# A helical minibinder against a Chloroflexota CoA transferase

The surface covered by the binder was a stretch of short helices and loops on a CoA transferase from a Chloroflexota bacterium. It combined nonpolar side chains and an aromatic ring with two glutamates and a lysine. All structures and binding effects described here were inferred by computation, and none was observed experimentally.

Target, possibly a single domain of the protein: MTTDRGQETEHPGARRYACPDGAIRIAVESAEQWHSLAVCLGRPELAYEGSWQVARKAPADGPLAAVVASMFAEDTAQRWQARLEAHGVPCTVVA

Starting binder, 83 residues: SISERIKRLKPIAKFLKIIKDVLKQGAFDKDDLKSILKDLKRVFKQELGDSDDDDDEVKELKKELKELMKEIEELIKEMEKKQ

The binder's first helix ran from the target's Glu45 and Tyr48 past Val54 to Pro63. A connecting loop and the second helix covered the target's Lys57, Val54 and Glu49. Each candidate carried one or more replacements in the binder and was compared with the parent sequence, meaning the best design up to that point.

## 1. Ile12Phe

Ile12, in the binder's first helix, lay against the target's Tyr48. With phenylalanine there, predicted binding was stronger, and the candidate became the parent sequence. Phe12 kept the tyrosine contact, and the binder's Glu47 joined it, although binder Val43 left the target's Glu49. An aromatic ring probably offered the tyrosine a broader face than the branched isoleucine had.

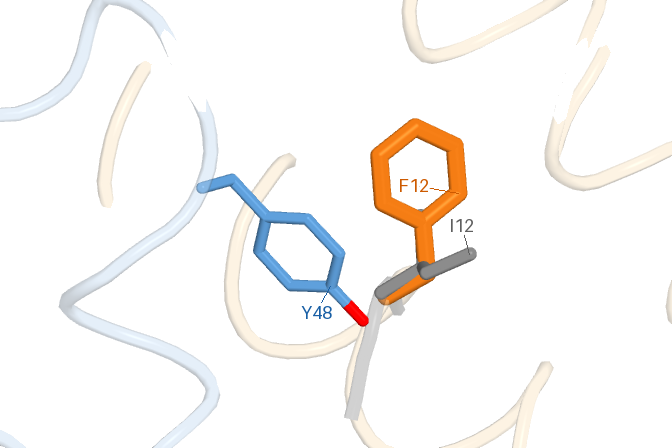
Ile12Phe beside target Tyr48, with the old side chain in gray, the new one in orange and target residues in blue. Throughout, dashed lines are the polar contacts of just the one model drawn; the text goes by what most predictions agree on, which may be fewer bonds.

## 2. Pro11Asn

The neighbouring binder residue, Pro11, only grazed the target's Glu45 and Tyr48. Asparagine left predicted binding essentially unchanged and was not retained. Asn11 settled against Glu45, while binder Arg42 and Val43 gained contact with the target's Glu49, but these additions brought no evident benefit.

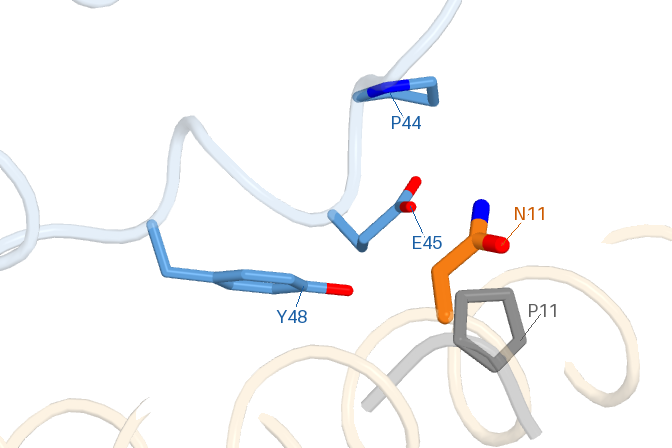
Pro11Asn with target Pro44, Glu45 and Tyr48.

## 3. Ala27Val

Ala27, in the binder loop between the first two helices, made marginal contact with the target's Lys57. Valine was expected to leave affinity about the same, so alanine stayed. The larger side chain still only brushed the lysine, suggesting that extra bulk here found little surface to cover.

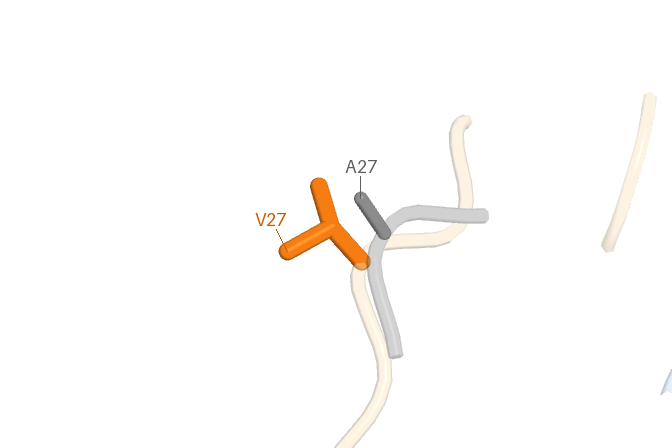
Ala27Val, with no target residue near enough to be drawn.

## 4. Asp39Ser

Asp39, in the binder's second helix, touched the target's Glu49 and Gly50, placing its negative charge close to that of the glutamate. Serine was predicted to strengthen binding greatly and entered the parent sequence. Ser39 remained against Glu49. The likeliest explanation was relief of repulsion, since a small, neutral hydroxyl side chain can sit comfortably where a second carboxylate cannot.

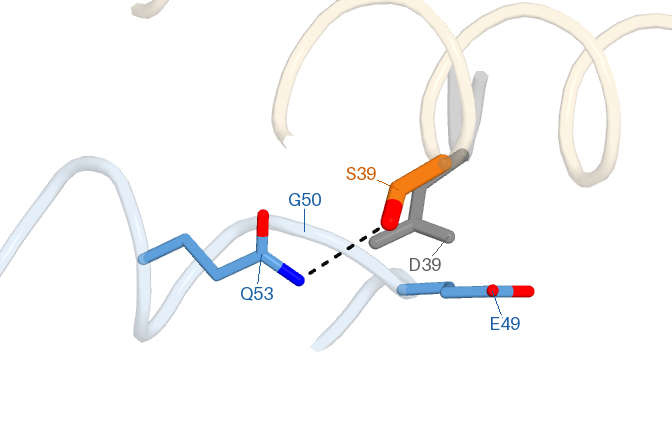
Asp39Ser with target Glu49, Gly50 and Gln53.

## 5. Ile19Gln

From the binder's first helix, Ile19 made a nonpolar contact with the target's Val54. Predicted binding was far weaker with glutamine, and the parent sequence stood. The candidate could not be placed reliably on the target, so its contacts were unknown. An amide was probably costly to bury against a valine, whose side chain offers no hydrogen-bonding partner.

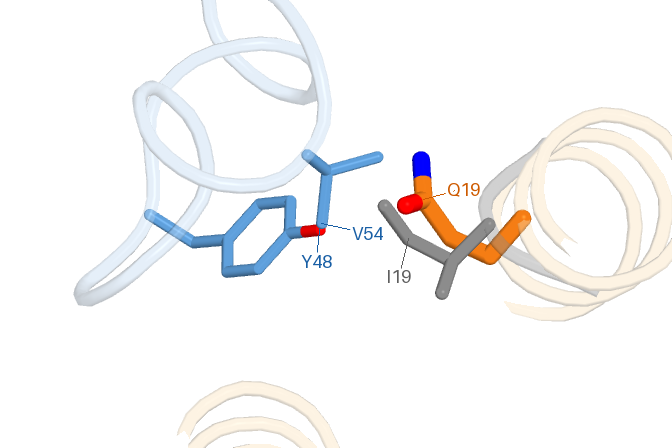
Ile19Gln with target Tyr48 and Val54.

## 6. Asp32Trp

Asp32, early in the binder's second helix, rested against the target's Lys57 and formed a salt bridge with it. Tryptophan was expected to reduce affinity sharply and was discarded. No dependable bound arrangement emerged. Loss of the charge pair, the bulk of the indole ring, or both could have been responsible.

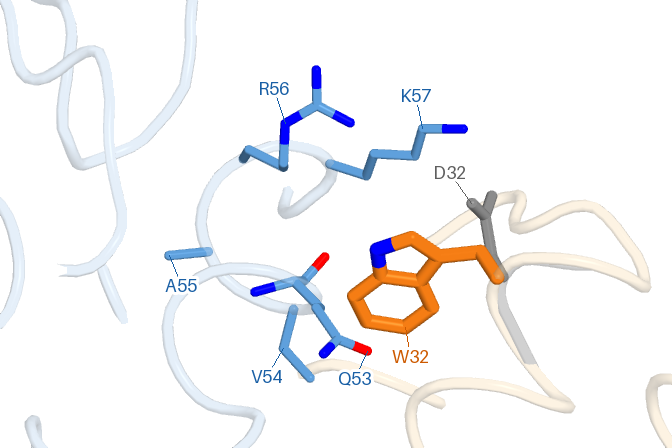
Asp32Trp laid onto the earlier design's pose, with target Gln53, Val54, Ala55, Arg56 and Lys57.

## 7. Pro11Val and Val43Asn

In the parent sequence, Pro11 of the first helix met the target's Glu45, and Val43 of the second met its Tyr48. Together, the replacements were predicted to strengthen binding, and both were carried forward.

Val11 spread across the target's Pro44, Glu45 and Tyr48. Asn43 kept the tyrosine contact and added a hydrogen bond to the backbone of target Glu49. Binder Ser39 also gained a hydrogen bond to that glutamate, while binder Phe15 lost touch with target Ser51. Wider nonpolar coverage and better polar pairing were both plausible causes, and their shares could not be separated.

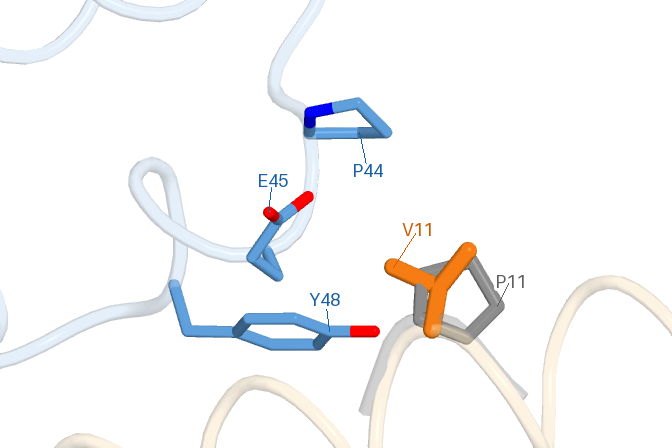
Pro11Val with target Pro44, Glu45 and Tyr48.

## 8. Ile19Val, Phe44Ala and Lys66Arg

Binder Ile19 touched the target's Val54, whereas Phe44 in the second helix and Lys66 in the third had no lasting contact with the target. This combination was expected to enhance affinity and became the parent sequence.

Val19 still met Val54, preserving the nonpolar character that glutamine had removed, and Ala44 and Arg66 stayed clear of the target. Elsewhere, binder Phe15 regained target Ser51, and binder Ile36 reached target Gln53. The helices may have settled a little differently, but no single replacement could be credited.

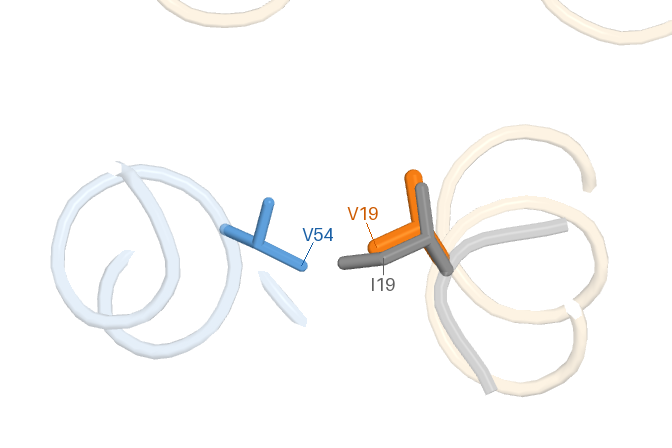
Ile19Val beside target Val54.

## 9. Phe15Arg and Asp32Asn

The binder's Phe15 lay among the target's Glu45, Tyr48 and Ser51, and its Asp32 paired with the target's Lys57. With both replaced, predicted binding was much weaker, and neither change was kept. The position of the binder on the target became uncertain. Arginine put a charge where an aromatic ring had been, and asparagine removed the charge needed for the salt bridge; either might have caused the decline.

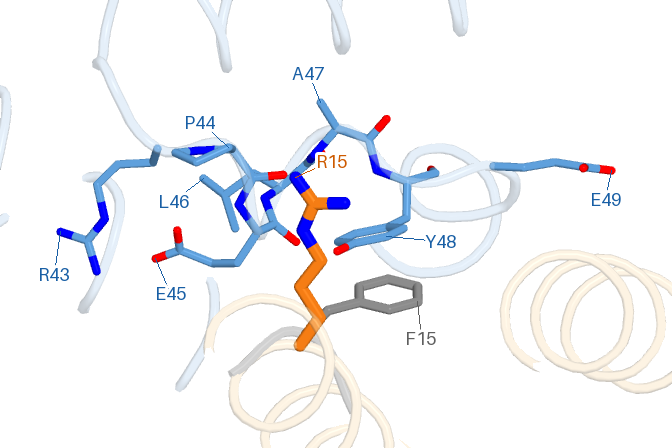
Phe15Arg laid onto the earlier design's pose, with target residues Arg43 through Glu49.

## 10. Phe15Met

Here the binder's Phe15, in contact with target Glu45, Tyr48 and Ser51, was replaced alone. Methionine was predicted to weaken binding severely, so phenylalanine remained.

Met15 reached Glu45 and Tyr48 but not Ser51. Binder Val11 and Phe12 both lost contact with the tyrosine, including a hydrogen bond made by the Phe12 backbone. Added contacts from binder Val22 to target Leu64 and from binder Arg42 to target Glu49 did not compensate. Hydrophobicity alone seemed insufficient: the rigid, flat ring probably helped hold its neighbours around Tyr48.

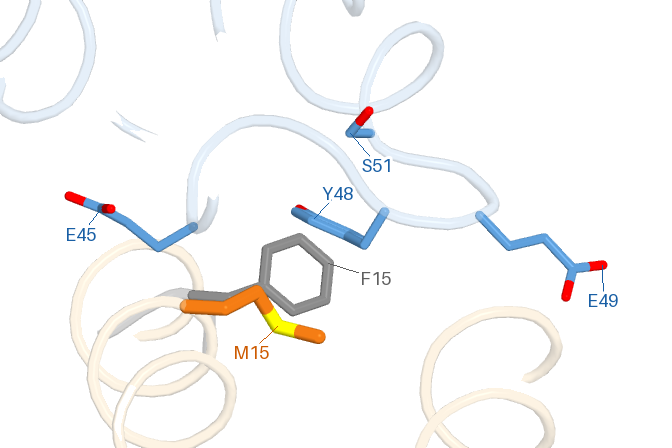
Phe15Met with target Glu45, Tyr48, Glu49 and Ser51.

## 11. Val11Ala and Phe12Tyr

Binder Val11 covered the target's Pro44, Glu45 and Tyr48, while Phe12 lay against Tyr48 and hydrogen-bonded to it through its backbone. Predicted binding was weaker for this candidate, which was set aside.

Ala11 merely skimmed Glu45 and Tyr48. Tyr12 kept the side-chain contact without the backbone hydrogen bond, and binder Ser39 lost its hydrogen bond to target Glu49. Reduced coverage by alanine was a reasonable explanation, although the added hydroxyl at position 12 may also have mattered.

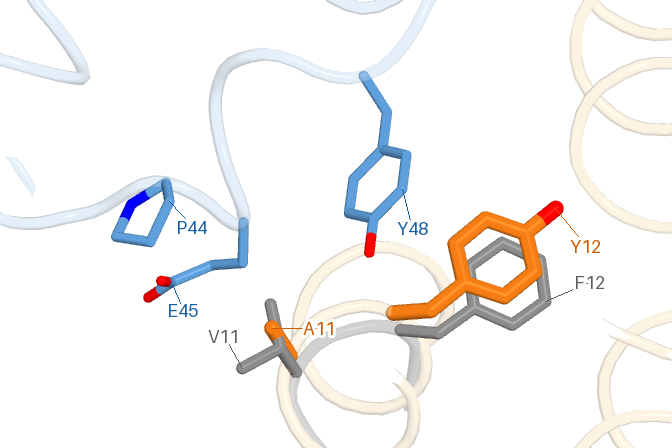
Val11Ala and Phe12Tyr with target Pro44, Glu45 and Tyr48.

## 12. Val11Gln, Phe12Trp and Glu47Tyr

The binder's Val11, Phe12 and Glu47 all touched the target's Tyr48, with Val11 also reaching Pro44 and Glu45. A large reduction in affinity was expected from the three replacements, and the parent sequence was unchanged.

Gln11 retained only Pro44, whereas Trp12 and Tyr47 preserved their predecessors' interactions. Binder Asn43 left Tyr48, and a backbone hydrogen bond between binder Ala27 and target Lys57 disappeared. Larger rings may have crowded the tyrosine, or glutamine may have fitted poorly at position 11.

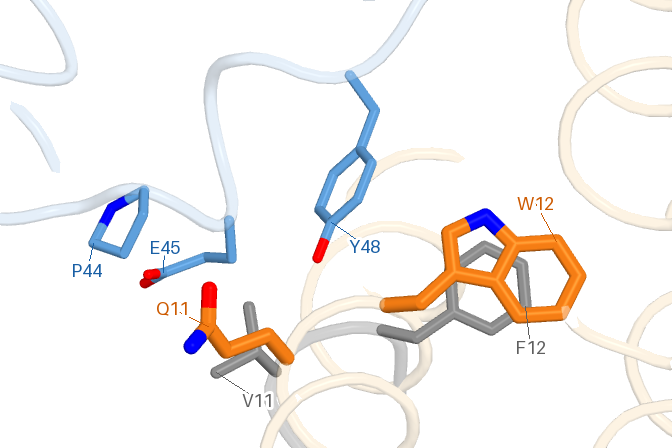
Val11Gln and Phe12Trp with target Pro44, Glu45 and Tyr48.

## 13. Asp21Glu and Gln25Val

Toward the end of the binder's first helix, Asp21 touched the target's Pro63 and Gln25 its Pro59. Predicted binding hardly moved, and the replacements were not adopted. Glu21 and Val25 met the same respective prolines, suggesting that this edge of the interface accepted some variation in length and polarity.

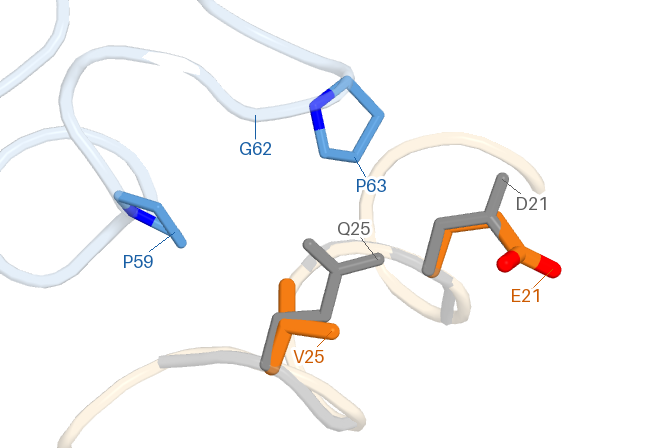
Asp21Glu and Gln25Val with target Pro59, Gly62 and Pro63.

## 14. Phe12Tyr, Ile36Arg and Ser39Pro

Binder Phe12 engaged the target's Tyr48, Ile36 lay against its Gln53 and Val54, and Ser39 hydrogen-bonded to its Glu49. The combination was predicted to weaken binding greatly and was dropped. No trustworthy model of the complex resulted. Proline could have distorted the second helix as well as removing the hydroxyl, and arginine brought charge to a largely nonpolar contact. Tyr12 had also appeared in a candidate with weaker predicted binding, but was never tested alone.

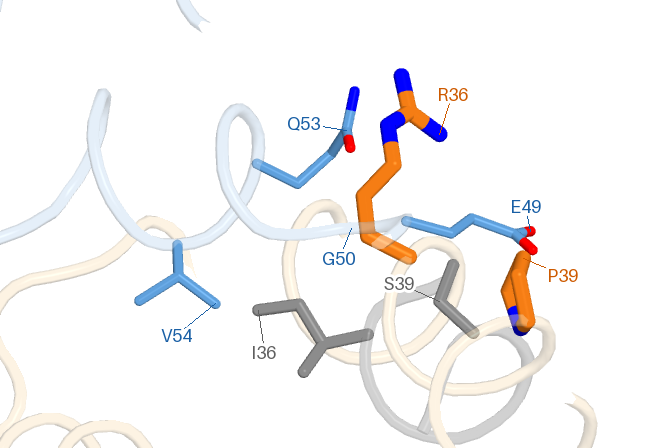
Ile36Arg and Ser39Pro laid onto the earlier design's pose, with target Glu49, Gly50, Gln53 and Val54.

## 15. Gln25Leu

The binder's Gln25 rested on the target's Pro59. With leucine, expected affinity was much the same, and glutamine was kept. Leu25 touched both Pro59 and Pro63, but the backbone hydrogen bond between binder Ala27 and target Lys57 was lost. The two effects may have cancelled, or both may have been minor.

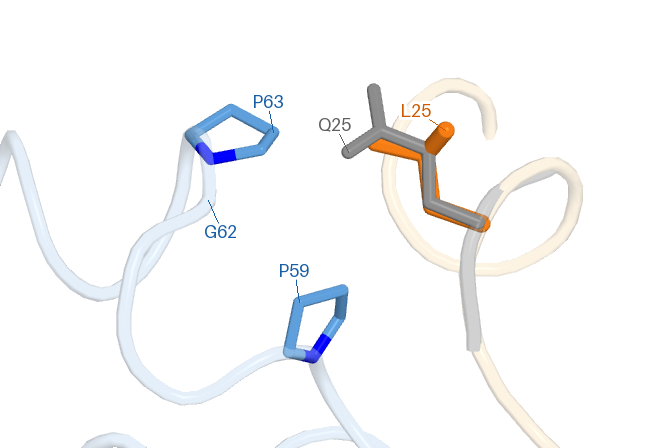
Gln25Leu with target Pro59, Gly62 and Pro63.

## 16. Arg8Lys

Arg8, in the binder's first helix, had only a glancing contact with the target's Tyr48. Lysine made no appreciable difference to predicted binding and was not carried forward. It kept both the positive charge and the faint contact, as might be anticipated for a conservative replacement at the periphery.

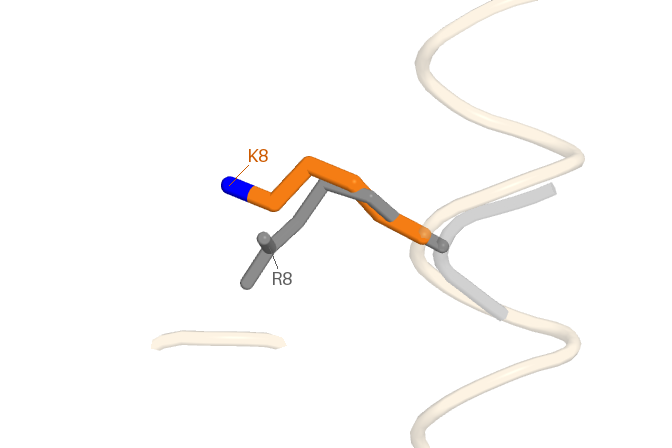
Arg8Lys, with no target residue close enough to be shown.

## The resulting design and the target's preferences

The best design was candidate 8, which carried Pro11Val, Ile12Phe, Ile19Val, Asp39Ser, Val43Asn, Phe44Ala and Lys66Arg. Its interface was modelled with confidence, and its predicted binding was far stronger than that of the starting binder.

Final sequence: SISERIKRLKVFAKFLKIVKDVLKQGAFDKDDLKSILKSLKRNAKQELGDSDDDDDEVKELKKELRELMKEIEELIKEMEKKQ

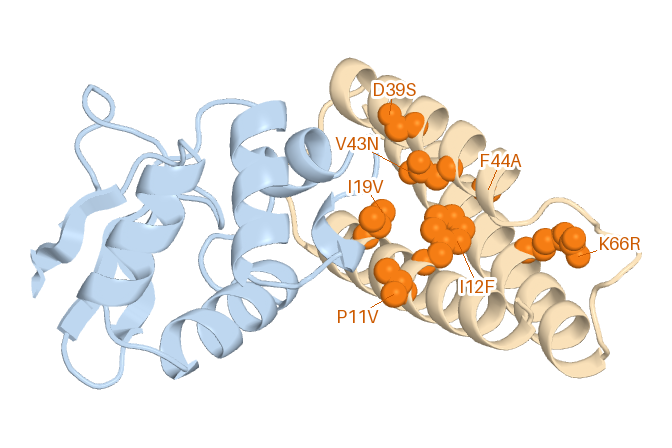
The whole final complex, with the target in pale blue, the binder in pale orange and side chains that differ from the start as orange spheres.

Around the target's Tyr48, the predictions favored phenylalanine at binder positions 12 and 15, with methionine a poor substitute at 15. Valine at 11 belonged to the best combination, whereas candidates with alanine or glutamine there fared worse. Against the target's Val54, they favored a branched nonpolar residue at binder position 19, supported by the binder's Val22, Phe28 and Ile36.

Near the target's Glu49, the predictions favored a small, neutral hydrogen-bonding residue at binder position 39, accompanied by the Arg42 salt bridge and the bond from Asn43 to the target backbone. Opposite the target's Lys57, they favored keeping aspartate at binder position 32. Binder positions 8, 21, 25 and 27 tolerated the replacements tried, without predicted gain.

The features to avoid, according to the predictions, were a negative charge at binder position 39, a polar amide at 19, loss of the ring at 15 and a bulky neutral residue at 32. Arginine at 36, proline at 39 and larger rings around the target's Tyr48 were also suspect, although each was tested only alongside other replacements.